Student: How does an antibody grip a site where greasy side chains lie among charged groups and exposed backbone, and every buried polar atom needs a partner? My target is a bacterial toxin 47 domain-containing protein from Gammaproteobacteria.

Target sequence: MYLSENSNSKIDGVINETLSGKKNFTSSTTLTSDEALAAGLKFLGAGYKEIGKPGSGVYHSADGTKEFRIDSGSIGGAHAPGVPHVHFGVKNPETGKYISNNHVPYED

Starting antibody Fv: VH: EVKLEESGGGLVQPGGSMKLSCVASGFNFKYYFFNWVRQSPEKGLEWVAEIANALYADGTHYAESVKGRFTISRDDSKSSVYLQMNNLRPEDTGIYYCTRSFFHIFLYWGQGTLVTVSA VL: DIVLTQSPASLAVSLGQRATISCRASESLSYGGSSSLNWFQQKPGQPPKLLIYSVSNLHSGVPARFSGSGSGTDFSLNIHPMEEDDIAMYFCQQNYDFPMTFGGGTKLEIK

Predicted complex (target, then binder):
């Protein structure tokens, strides 16, 4: 399976705005489920891991600076009915605080 | 449409070996984690093994009852998941399902393949 | 290992009435204000199908007559009104900690 040029542009846009962004904002880009997964994996890179218990839905890059999160309440609209989302974060490795926390809606 | 199809089950004697296959279609295979779950009348539904995508830090997890005897693997170029089962025991008898999971969004299941371990 | 205990093992319910199935976990499944407890339906000769994830969220395509509730260690699946299509086995499942475990199942029939 592959993604279109439009999909890749949206994925890169979400990643770039996250890297340049500010604490707590919401992307104007809506991804599909496949695009959200592709974006999460591209953002996290090799060696990423789930943090906490299995099923937490919280994933960190190998160096711990990038976070991709799907919490269990986002699927099927539990958090916001009909508007599920994923989170892309950049964290200060020394303090654990967010430098950027991007809320990205997805839908199919 | 998401589709998972298991194969490779059959009758085998205790101590024997068998390899199960699961071929997937309808989604971007390489992004997802896959699991084997088995079902028997005696033990019900029992998780067996999980394999992560290629980027994840830890590749595999196993139920204690199969650790050291079973090996889960994948071939992303063939959109396939495998379960190598060695030193089989009668309690390994059951229907083996291939399932897709990733980020705990939802779980898709194949139709299953029957493994019978009997003298 | 987290043990999930379902009750009753078998339940017969009249058409149009309410069916309630319980699942109790041997330890809390709560993580961050949510609980890692899911429900599956299985009809004869078929694989399990996801009904409800994370306690109360209906999977795509599942009828609104299905609902889930609970927290911590005590959870319920509710079916109202009961229909013939709902005759099946029902399983709870936790994805809180390895190994992932399932309840023993509840057989639901028409009275």
């Amino acid at each position: 399976m592959y993604l279109s040029e439009n999909s890749n542009s949206k994925i890169d846009g979400v990643i770039n705005e996250t890297l340049s962004g500010k604490k707590n904002f919401t992307s104007s880009t809506t991804l599909t489920s496949d695009e959200a997964l592709a974006a999460g994996l591209k953002f996290l890179g090799a060696g990423y891991k789930e943090i906490g218990k299995p099923g937490s839905g919280v994933y960190h890059s190998a160096d711990g600076t990038k976070e991709f999160r799907i919490d269990s309440g986002s699927i099927g609209g539990a958090h916001a009915p009909g508007v599920p989302h994923v989170h892309f974060g950049v964290k200060n490795p020394e303090t654990g605080k967010y430098i950027s926390n991007n809320h990205v809606p997805y839908e199919d | 449409e998401v589709k998972l199809e298991e194969s490779g089950g059959g009758l085998v004697q205790p101590g024997g070996s068998m390899k199960l296959s699961c071929v997937a279609s309808g989604f971007n295979f390489k992004y997802y984690f896959f699991n084997w779950v088995r079902q028997s009348p005696e033990k019900g539904l029992e998780w067996v093994a999980e394999i992560a995508n290629a980027l994840y830090a830890d590749g595999t997890h196993y139920a204690e009852s199969v650790k050291g005897r079973f090996t889960i693997s994948r071939d992303d170029s063939k959109s396939s998941v495998y379960l190598q089962m060695n030193n089989l025991r009668p309690e390994d008898t059951g229907i083996y399902y291939c399932t897709r999971s990733f980020f705990h969004i939802f779980l898709y299941w194949g139709q299953g393949t029957l493994v019978t371990v009997s003298a | 290992d987290i043990v999930l205990t379902q009750s009753p093992a078998s339940l017969a319910v009249s058409l149009g009435q309410r069916a309630t199935i319980s699942c109790r976990a041997s330890e809390s499944l709560s993580y961050g204000g949510s609980s890692s407890l899911n429900w599956f339906q299985q009809k004869p000769g078929q694989p399990p199908k996801l009904l409800i994830y994370s306690v109360s969220n209906l999977h795509s395509g599942v009828p609104a007559r299905f609902s889930g509730s609970g927290s911590g260690t005590d959870f319920s699946l509710n079916i109202h009104p009961m229909e013939e299509d709902d005759i099946a086995m029902y399983f709870c499942q936790q994805n809180y900690d390895f190994p992932m475990t399932f309840g023993g199942g509840t057989k639901l029939e028409i009275k």

Tutor: All structures and outcomes here are model predictions, not experimental results. Numbering runs sequentially along each chain. Binder residues carry VH or VL, and unlabelled residues are the target's. Each variant is built on the running best and compared with it.

Student: VH Asn53 hydrogen-bonds to Tyr48, and VL Tyr53 to the Ile75 backbone. Would VH N53W with VL Y53S hurt binding?

Tutor: Yes, it's predicted to hurt badly, leaving no reliable pose. Tryptophan may crowd Tyr48, while serine probably cannot reach as far as tyrosine.

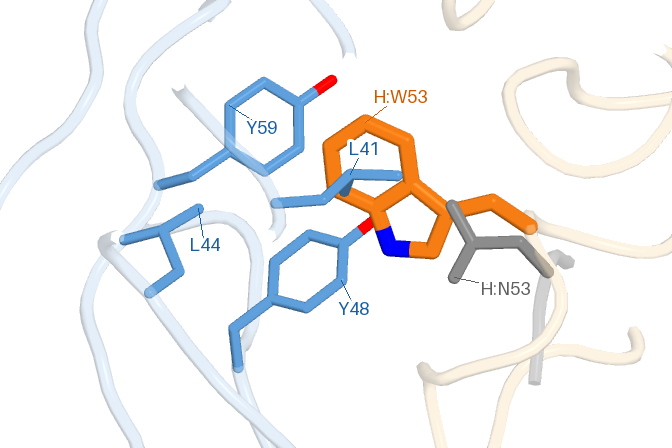
VH N53W laid onto the earlier pose near Leu41, Tyr48 and Tyr59, with the old side chain gray, the new orange and target residues blue. These views use one predicted model apiece and draw its polar contacts as dashes; the text counts only contacts that most of the models share.

Student: VL Tyr31 rests against Lys53 and Ser56, while VH Ile105 has no steady contact. Would ordering VH I105M with VL Y31E give me a better binder?

Tutor: No, a worse one is predicted, with uncertain placement. Glutamate near lysine sounds attractive, but the ring's broad surface may matter more.

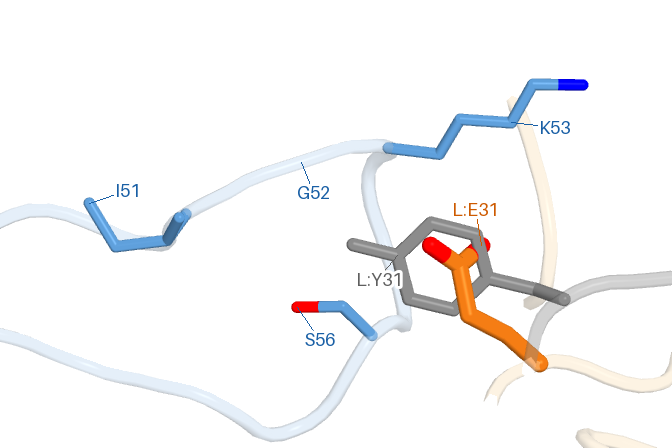
VL Y31E near Gly52, Lys53 and Ser56.

Student: VH Tyr31 covers Leu37, Ala38 and Leu41. What is the expected effect of VH Y31K, again with VH I105M?

Tutor: It is expected to diminish binding greatly, and no convincing complex emerges. Lysine plausibly suits this greasy helix face poorly, though methionine could share the blame.

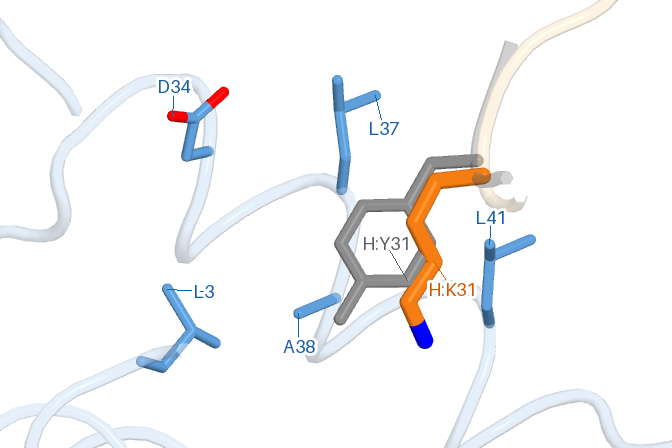
VH Y31K laid onto the earlier pose near Leu37, Ala38 and Leu41.

Student: Back to VH Ile105 and the VL Tyr31 ring beside Lys53. Does the VH I105G, VL Y31D variant lose affinity?

Tutor: Yes, a large loss is predicted, with no settled pose. Another acid replaces the ring, and glycine may loosen CDR-H3.

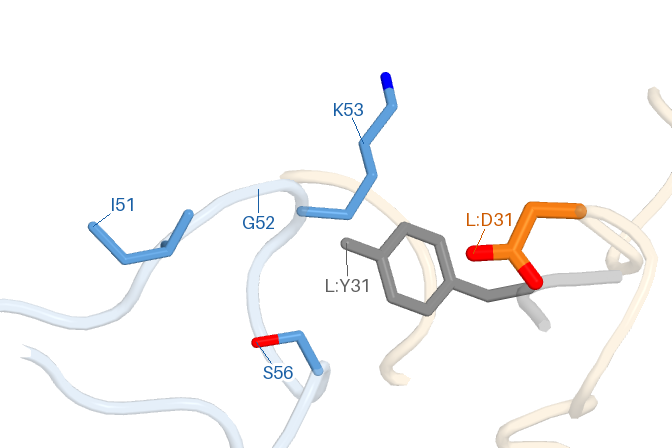
VL Y31D laid onto the earlier pose near Lys53 and Ser56.

Student: VH Ala57 pairs backbones with Tyr48 and touches Lys49. VH Phe103 nestles among Leu37, Tyr59, Phe68 and Ile70, and VL Ser54 meets Ser72. Would VH A57D, VH F103W and VL S54Y hurt?

Tutor: Yes, severely, by prediction. The docking becomes unclear. All three add bulk, and tryptophan might overfill that hydrophobic pocket.

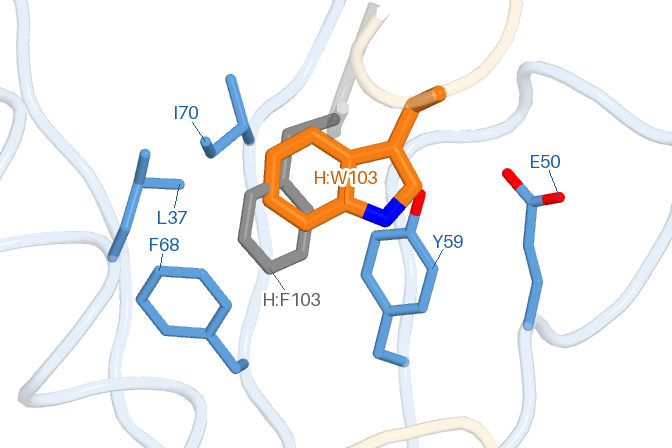
VH F103W laid onto the earlier pose near Leu37, Tyr59, Phe68 and Ile70.

Student: VH Tyr32 hydrogen-bonds to Asp34 and leans on Leu37. VH Asn28 grazes Met1, and VH Phe33 grazes Tyr48. Would VH N28R, Y32S and F33N make a better binder?

Tutor: No, a much worse one is expected, with no dependable pose. Serine is probably too short to serve both Asp34 and Leu37, and losing VH Phe33 may unsettle the loop.

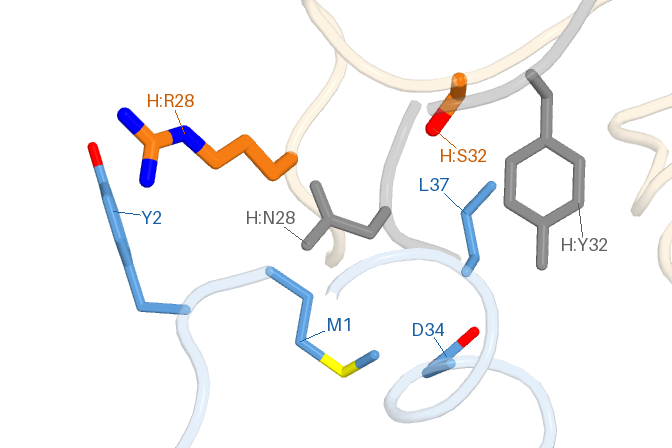
VH N28R and Y32S near Met1, Asp34 and Leu37.

Student: Like VH Tyr32, VH Phe102 touches Leu37. VH Tyr56 lies along Tyr48, Lys49, Glu50 and Tyr59, bonding to the Glu50 backbone. What should I expect from VH Y32E, Y56N and F102I?

Tutor: Sharply diminished binding is predicted, without a credible complex. Glutamate may repel Asp34, but three rings vanish together, so the cause stays open.

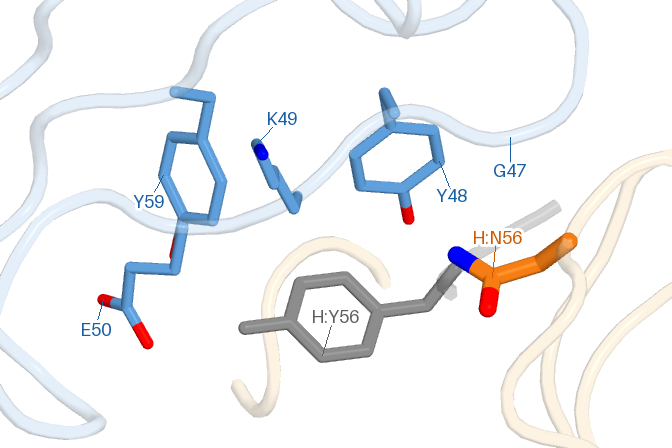
VH Y56N near Tyr48, Lys49, Glu50 and Tyr59.

Student: VL Ser34 brushes Ser72, and VL Phe98 sits against Pro54. Does VL S34N with F98Y lose affinity?

Tutor: No, it gains predicted affinity and becomes the running best. Asparagine still brushes Ser72, and tyrosine keeps a ring against Pro54. These similar contacts don't explain the gain.

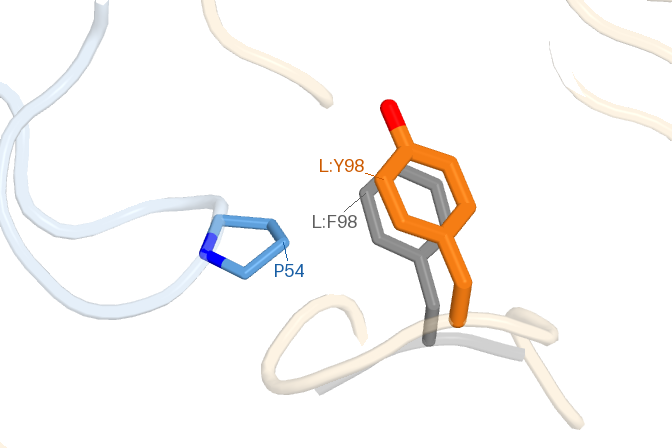
VL F98Y beside Pro54.

Student: VH Leu55 touches Leu41, Ala46 and Tyr48, pairing backbones with Gly47 and Tyr48. VH Ala57 also pairs with Tyr48, beside Gly47 and Lys49. Would VH L55N with A57I hurt?

Tutor: Yes, it's predicted to hurt greatly, and the pose is unresolved. Either replacement might disturb the close backbone pairing.

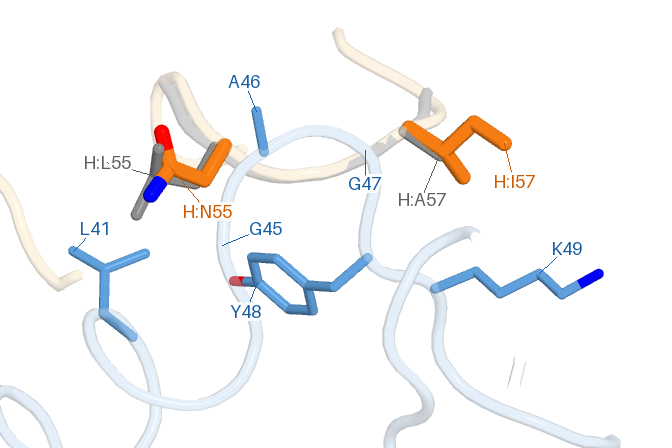
VH L55N and A57I near Leu41, Ala46, Gly47 and Tyr48.

Student: VH Asn28 now touches Met1, VH Tyr56 spans Tyr48 through Glu50 plus Tyr59, and VL Asn95 skims Pro54 and Gly55. Would ordering VH N28S, VH Y56A and VL N95F give me a better binder?

Tutor: Yes, a better one is predicted, and it becomes the running best. The pose shifts. VH Ala56 keeps only Tyr48, VH Ser28 skims Tyr2, Leu3 and Asp34, and VL Phe95 forms a backbone hydrogen bond with Gly55. Elsewhere, VH Asn53 gains Leu41 and VH Tyr31 gains Leu3, while VL Tyr31 leaves Lys53. The reseating may outweigh the lost ring, but no single replacement earns the credit.

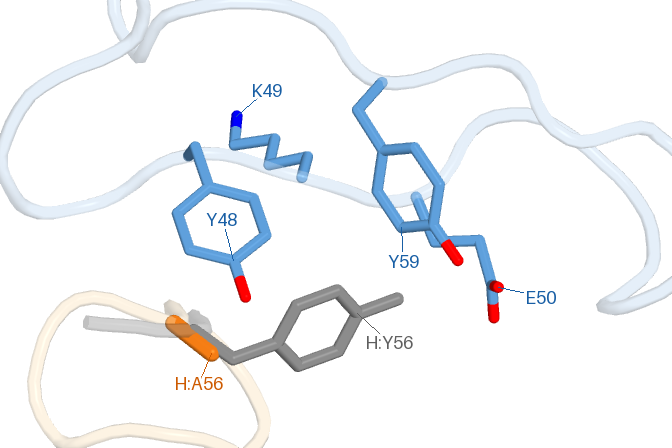
VH Y56A near Tyr48, Lys49, Glu50 and Tyr59.

Student: VH Phe102 now reaches Ser33, Leu37 and Ile70, and VH Ala57 holds Gly47 and Tyr48. What is the expected effect of VH A57E with F102L?

Tutor: It is expected to diminish binding greatly. Glutamate keeps the Tyr48 backbone bond but loses Gly47. Leucine retains only Leu37, and VH Tyr31 slips off that residue. Perhaps bridging this patch takes a broad ring.

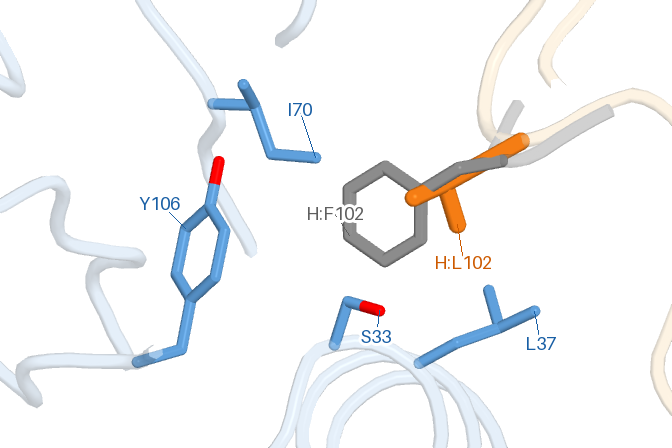
VH F102L near Ser33, Leu37, Ile70 and Tyr106.

Student: VL Tyr53 now lightly touches Ser72, Pro84, Tyr106 and Asp108. VL Tyr96 lies against Lys53 and pairs backbones with Gly55. Does VL Y53F with Y96F lose affinity?

Tutor: Yes, affinity is predicted to fall. VL Phe53 only grazes Tyr106, VL Phe96 keeps Lys53 but loses the Gly55 bond, and VL Met100 leaves Pro54. That bond involves no hydroxyl, so the effect is presumably indirect.

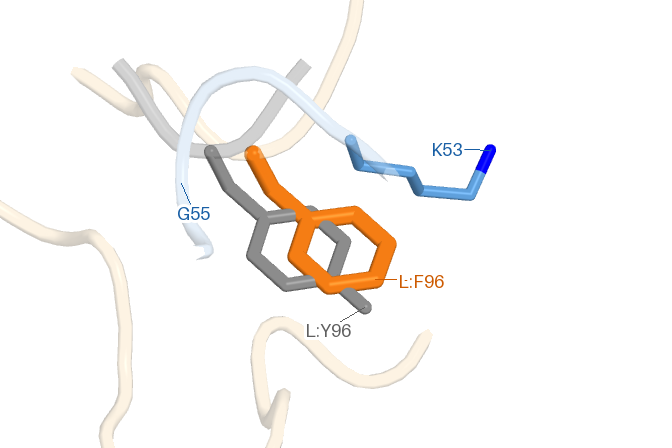
VL Y96F near Lys53 and Gly55.

Student: VH Ala56 touches Tyr48, and VH Ala57 pairs with its backbone beside Gly47. Would VH A56S with A57K hurt?

Tutor: Yes, heavily, in the prediction, with no trustworthy placement. Acidic, branched and now basic residues at VH 57 all appear in losing variants, suggesting that size matters, though none comes alone.

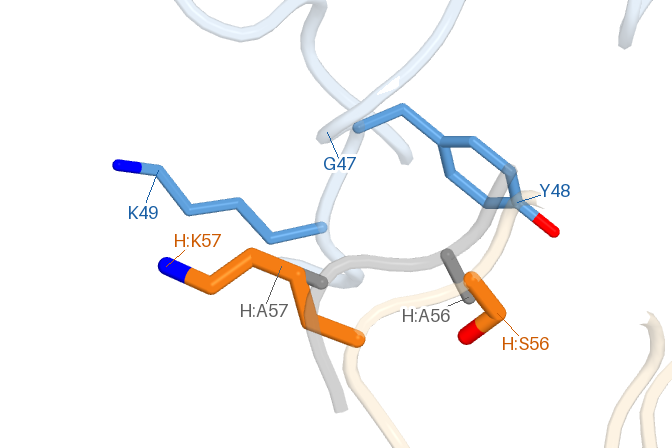
VH A56S and A57K near Gly47, Tyr48 and Lys49.

Student: VL Asp97 forms a salt bridge with Lys53, VL Ser36 skims Gly55, and VH Gly26 has no steady partner. Would VH G26R, VL S36Y and VL D97N improve the binder?

Tutor: No, it is predicted to be far worse, and its position is uncertain. Neutral asparagine cannot keep a salt bridge, and tyrosine may crowd Gly55.

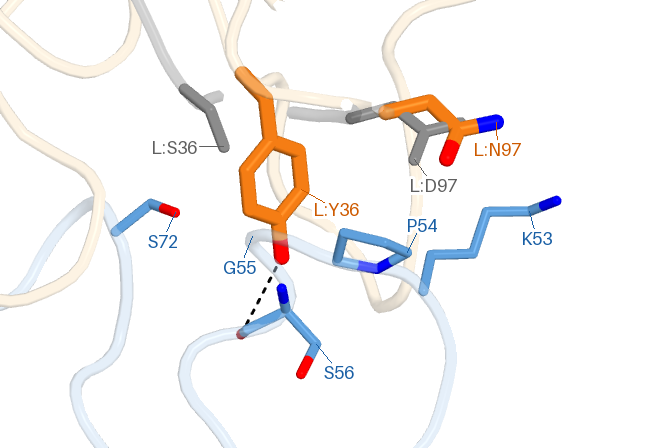
VL S36Y and D97N near Lys53, Pro54 and Gly55.

Student: VH Leu55 contacts Leu41, Gly45, Ala46 and Tyr48, and VL Met100 touches Pro54. What should I expect from VH L55N with VL M100F?

Tutor: It is expected to enhance binding and becomes the running best. Asparagine gives up Leu41 and Gly45 but keeps Ala46, Tyr48 and a backbone bond to Gly47. Phenylalanine meets Pro54, and VH Arg100 gains a salt bridge with Asp34. Rings pack well against proline, which may help. Tolerance of asparagine here casts suspicion on its earlier companion, VH A57I, though the background differs.

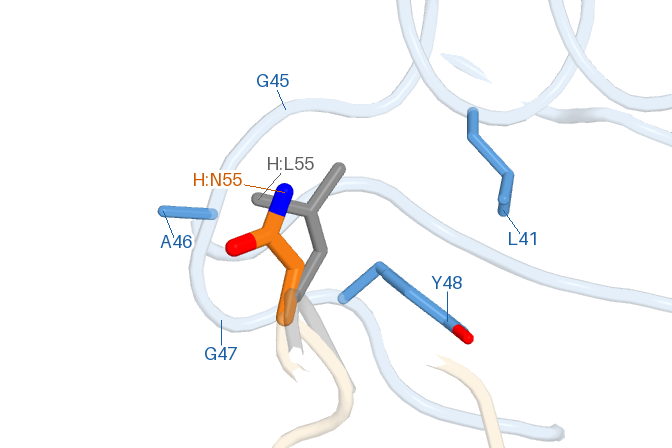
VH L55N near Leu41, Ala46, Gly47 and Tyr48.

Student: VH Ala57 still holds Gly47 and Tyr48, and VL Gly32 has no lasting contact. Does VH A57I with VL G32D lose affinity?

Tutor: Yes, a loss is predicted. Isoleucine keeps alanine's contacts, and aspartate finds no partner. New hydrogen bonds form elsewhere, but VH Arg100 loses its Asp34 bridge and VL Ser60 leaves Asp108. Added bulk may nudge the whole binder.

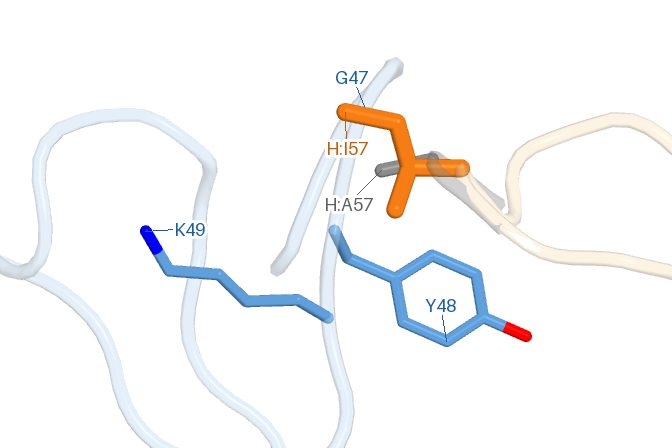
VH A57I near Gly47, Tyr48 and Lys49.

Student: Neither VH Lys30 nor VL Gly32 steadily touches the target. Would VH K30Q with VL G32D hurt?

Tutor: No, likely no real effect on predicted binding, so the running best stands. Glutamine stays unengaged, while aspartate forms a salt bridge with Arg69, perhaps offset by the cost of shedding water. This points again to VH A57I in the previous loss.

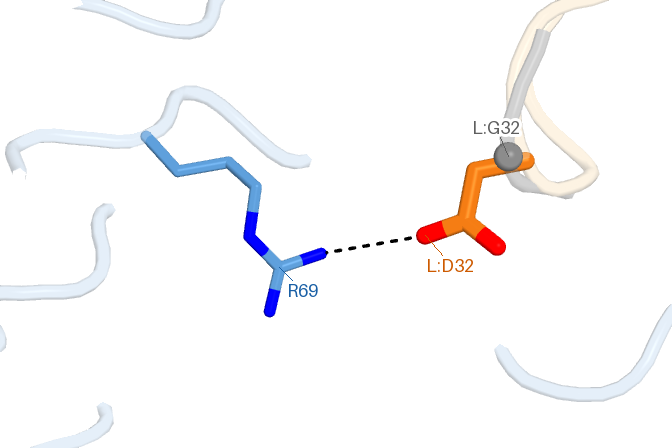
VL G32D beside Arg69.

Student: Which design is best overall?

Tutor: The one carrying VH N28S, L55N and Y56A with VL S34N, N95F, F98Y and M100F. It is predicted to bind far better than the start, with a confidently modelled interface.

Final sequences: VH: EVKLEESGGGLVQPGGSMKLSCVASGFSFKYYFFNWVRQSPEKGLEWVAEIANANAADGTHYAESVKGRFTISRDDSKSSVYLQMNNLRPEDTGIYYCTRSFFHIFLYWGQGTLVTVSA VL: DIVLTQSPASLAVSLGQRATISCRASESLSYGGNSSLNWFQQKPGQPPKLLIYSVSNLHSGVPARFSGSGSGTDFSLNIHPMEEDDIAMYFCQQFYDYPFTFGGGTKLEIK

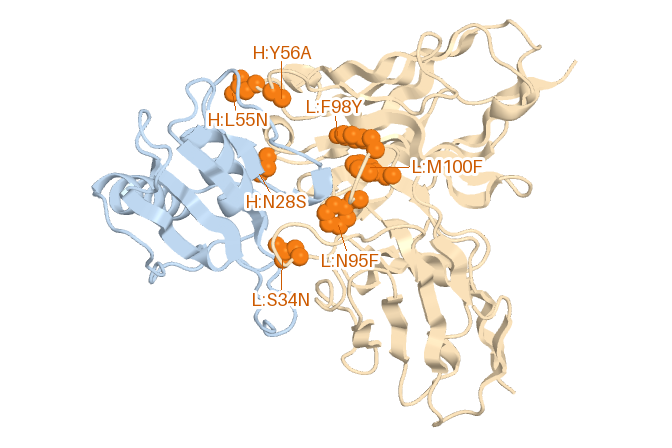
The final complex, with the target pale blue, the binder pale orange and side chains that differ from the start as orange spheres.

Student: What does this target want from a binder?

Tutor: The predictions favor aromatic cover around Leu37: VH Tyr31 across the helix, VH Phe102 bridging to Ile70, and VH Phe103 against Tyr59 and Phe68. They favor polar partners around that patch, with VH Tyr32 and Arg100 at Asp34, and VH His104 at Glu50 and Tyr59. Gly47 and Tyr48 take backbone pairing from VH 55 and 57, with alanine preferred at 57 and sufficient at 56.

The Lys53 to Ser56 stretch suits rings at VL 31, 95, 96, 98 and 100, backbone bonds to Gly55, and VL Asp97 opposite Lys53. The predictions argue against charging either binder Tyr31, enlarging VH Ala57, resizing the CDR-H3 phenylalanines or neutralizing VL Asp97. Since replacements always come in groups, each of these preferences remains an inference.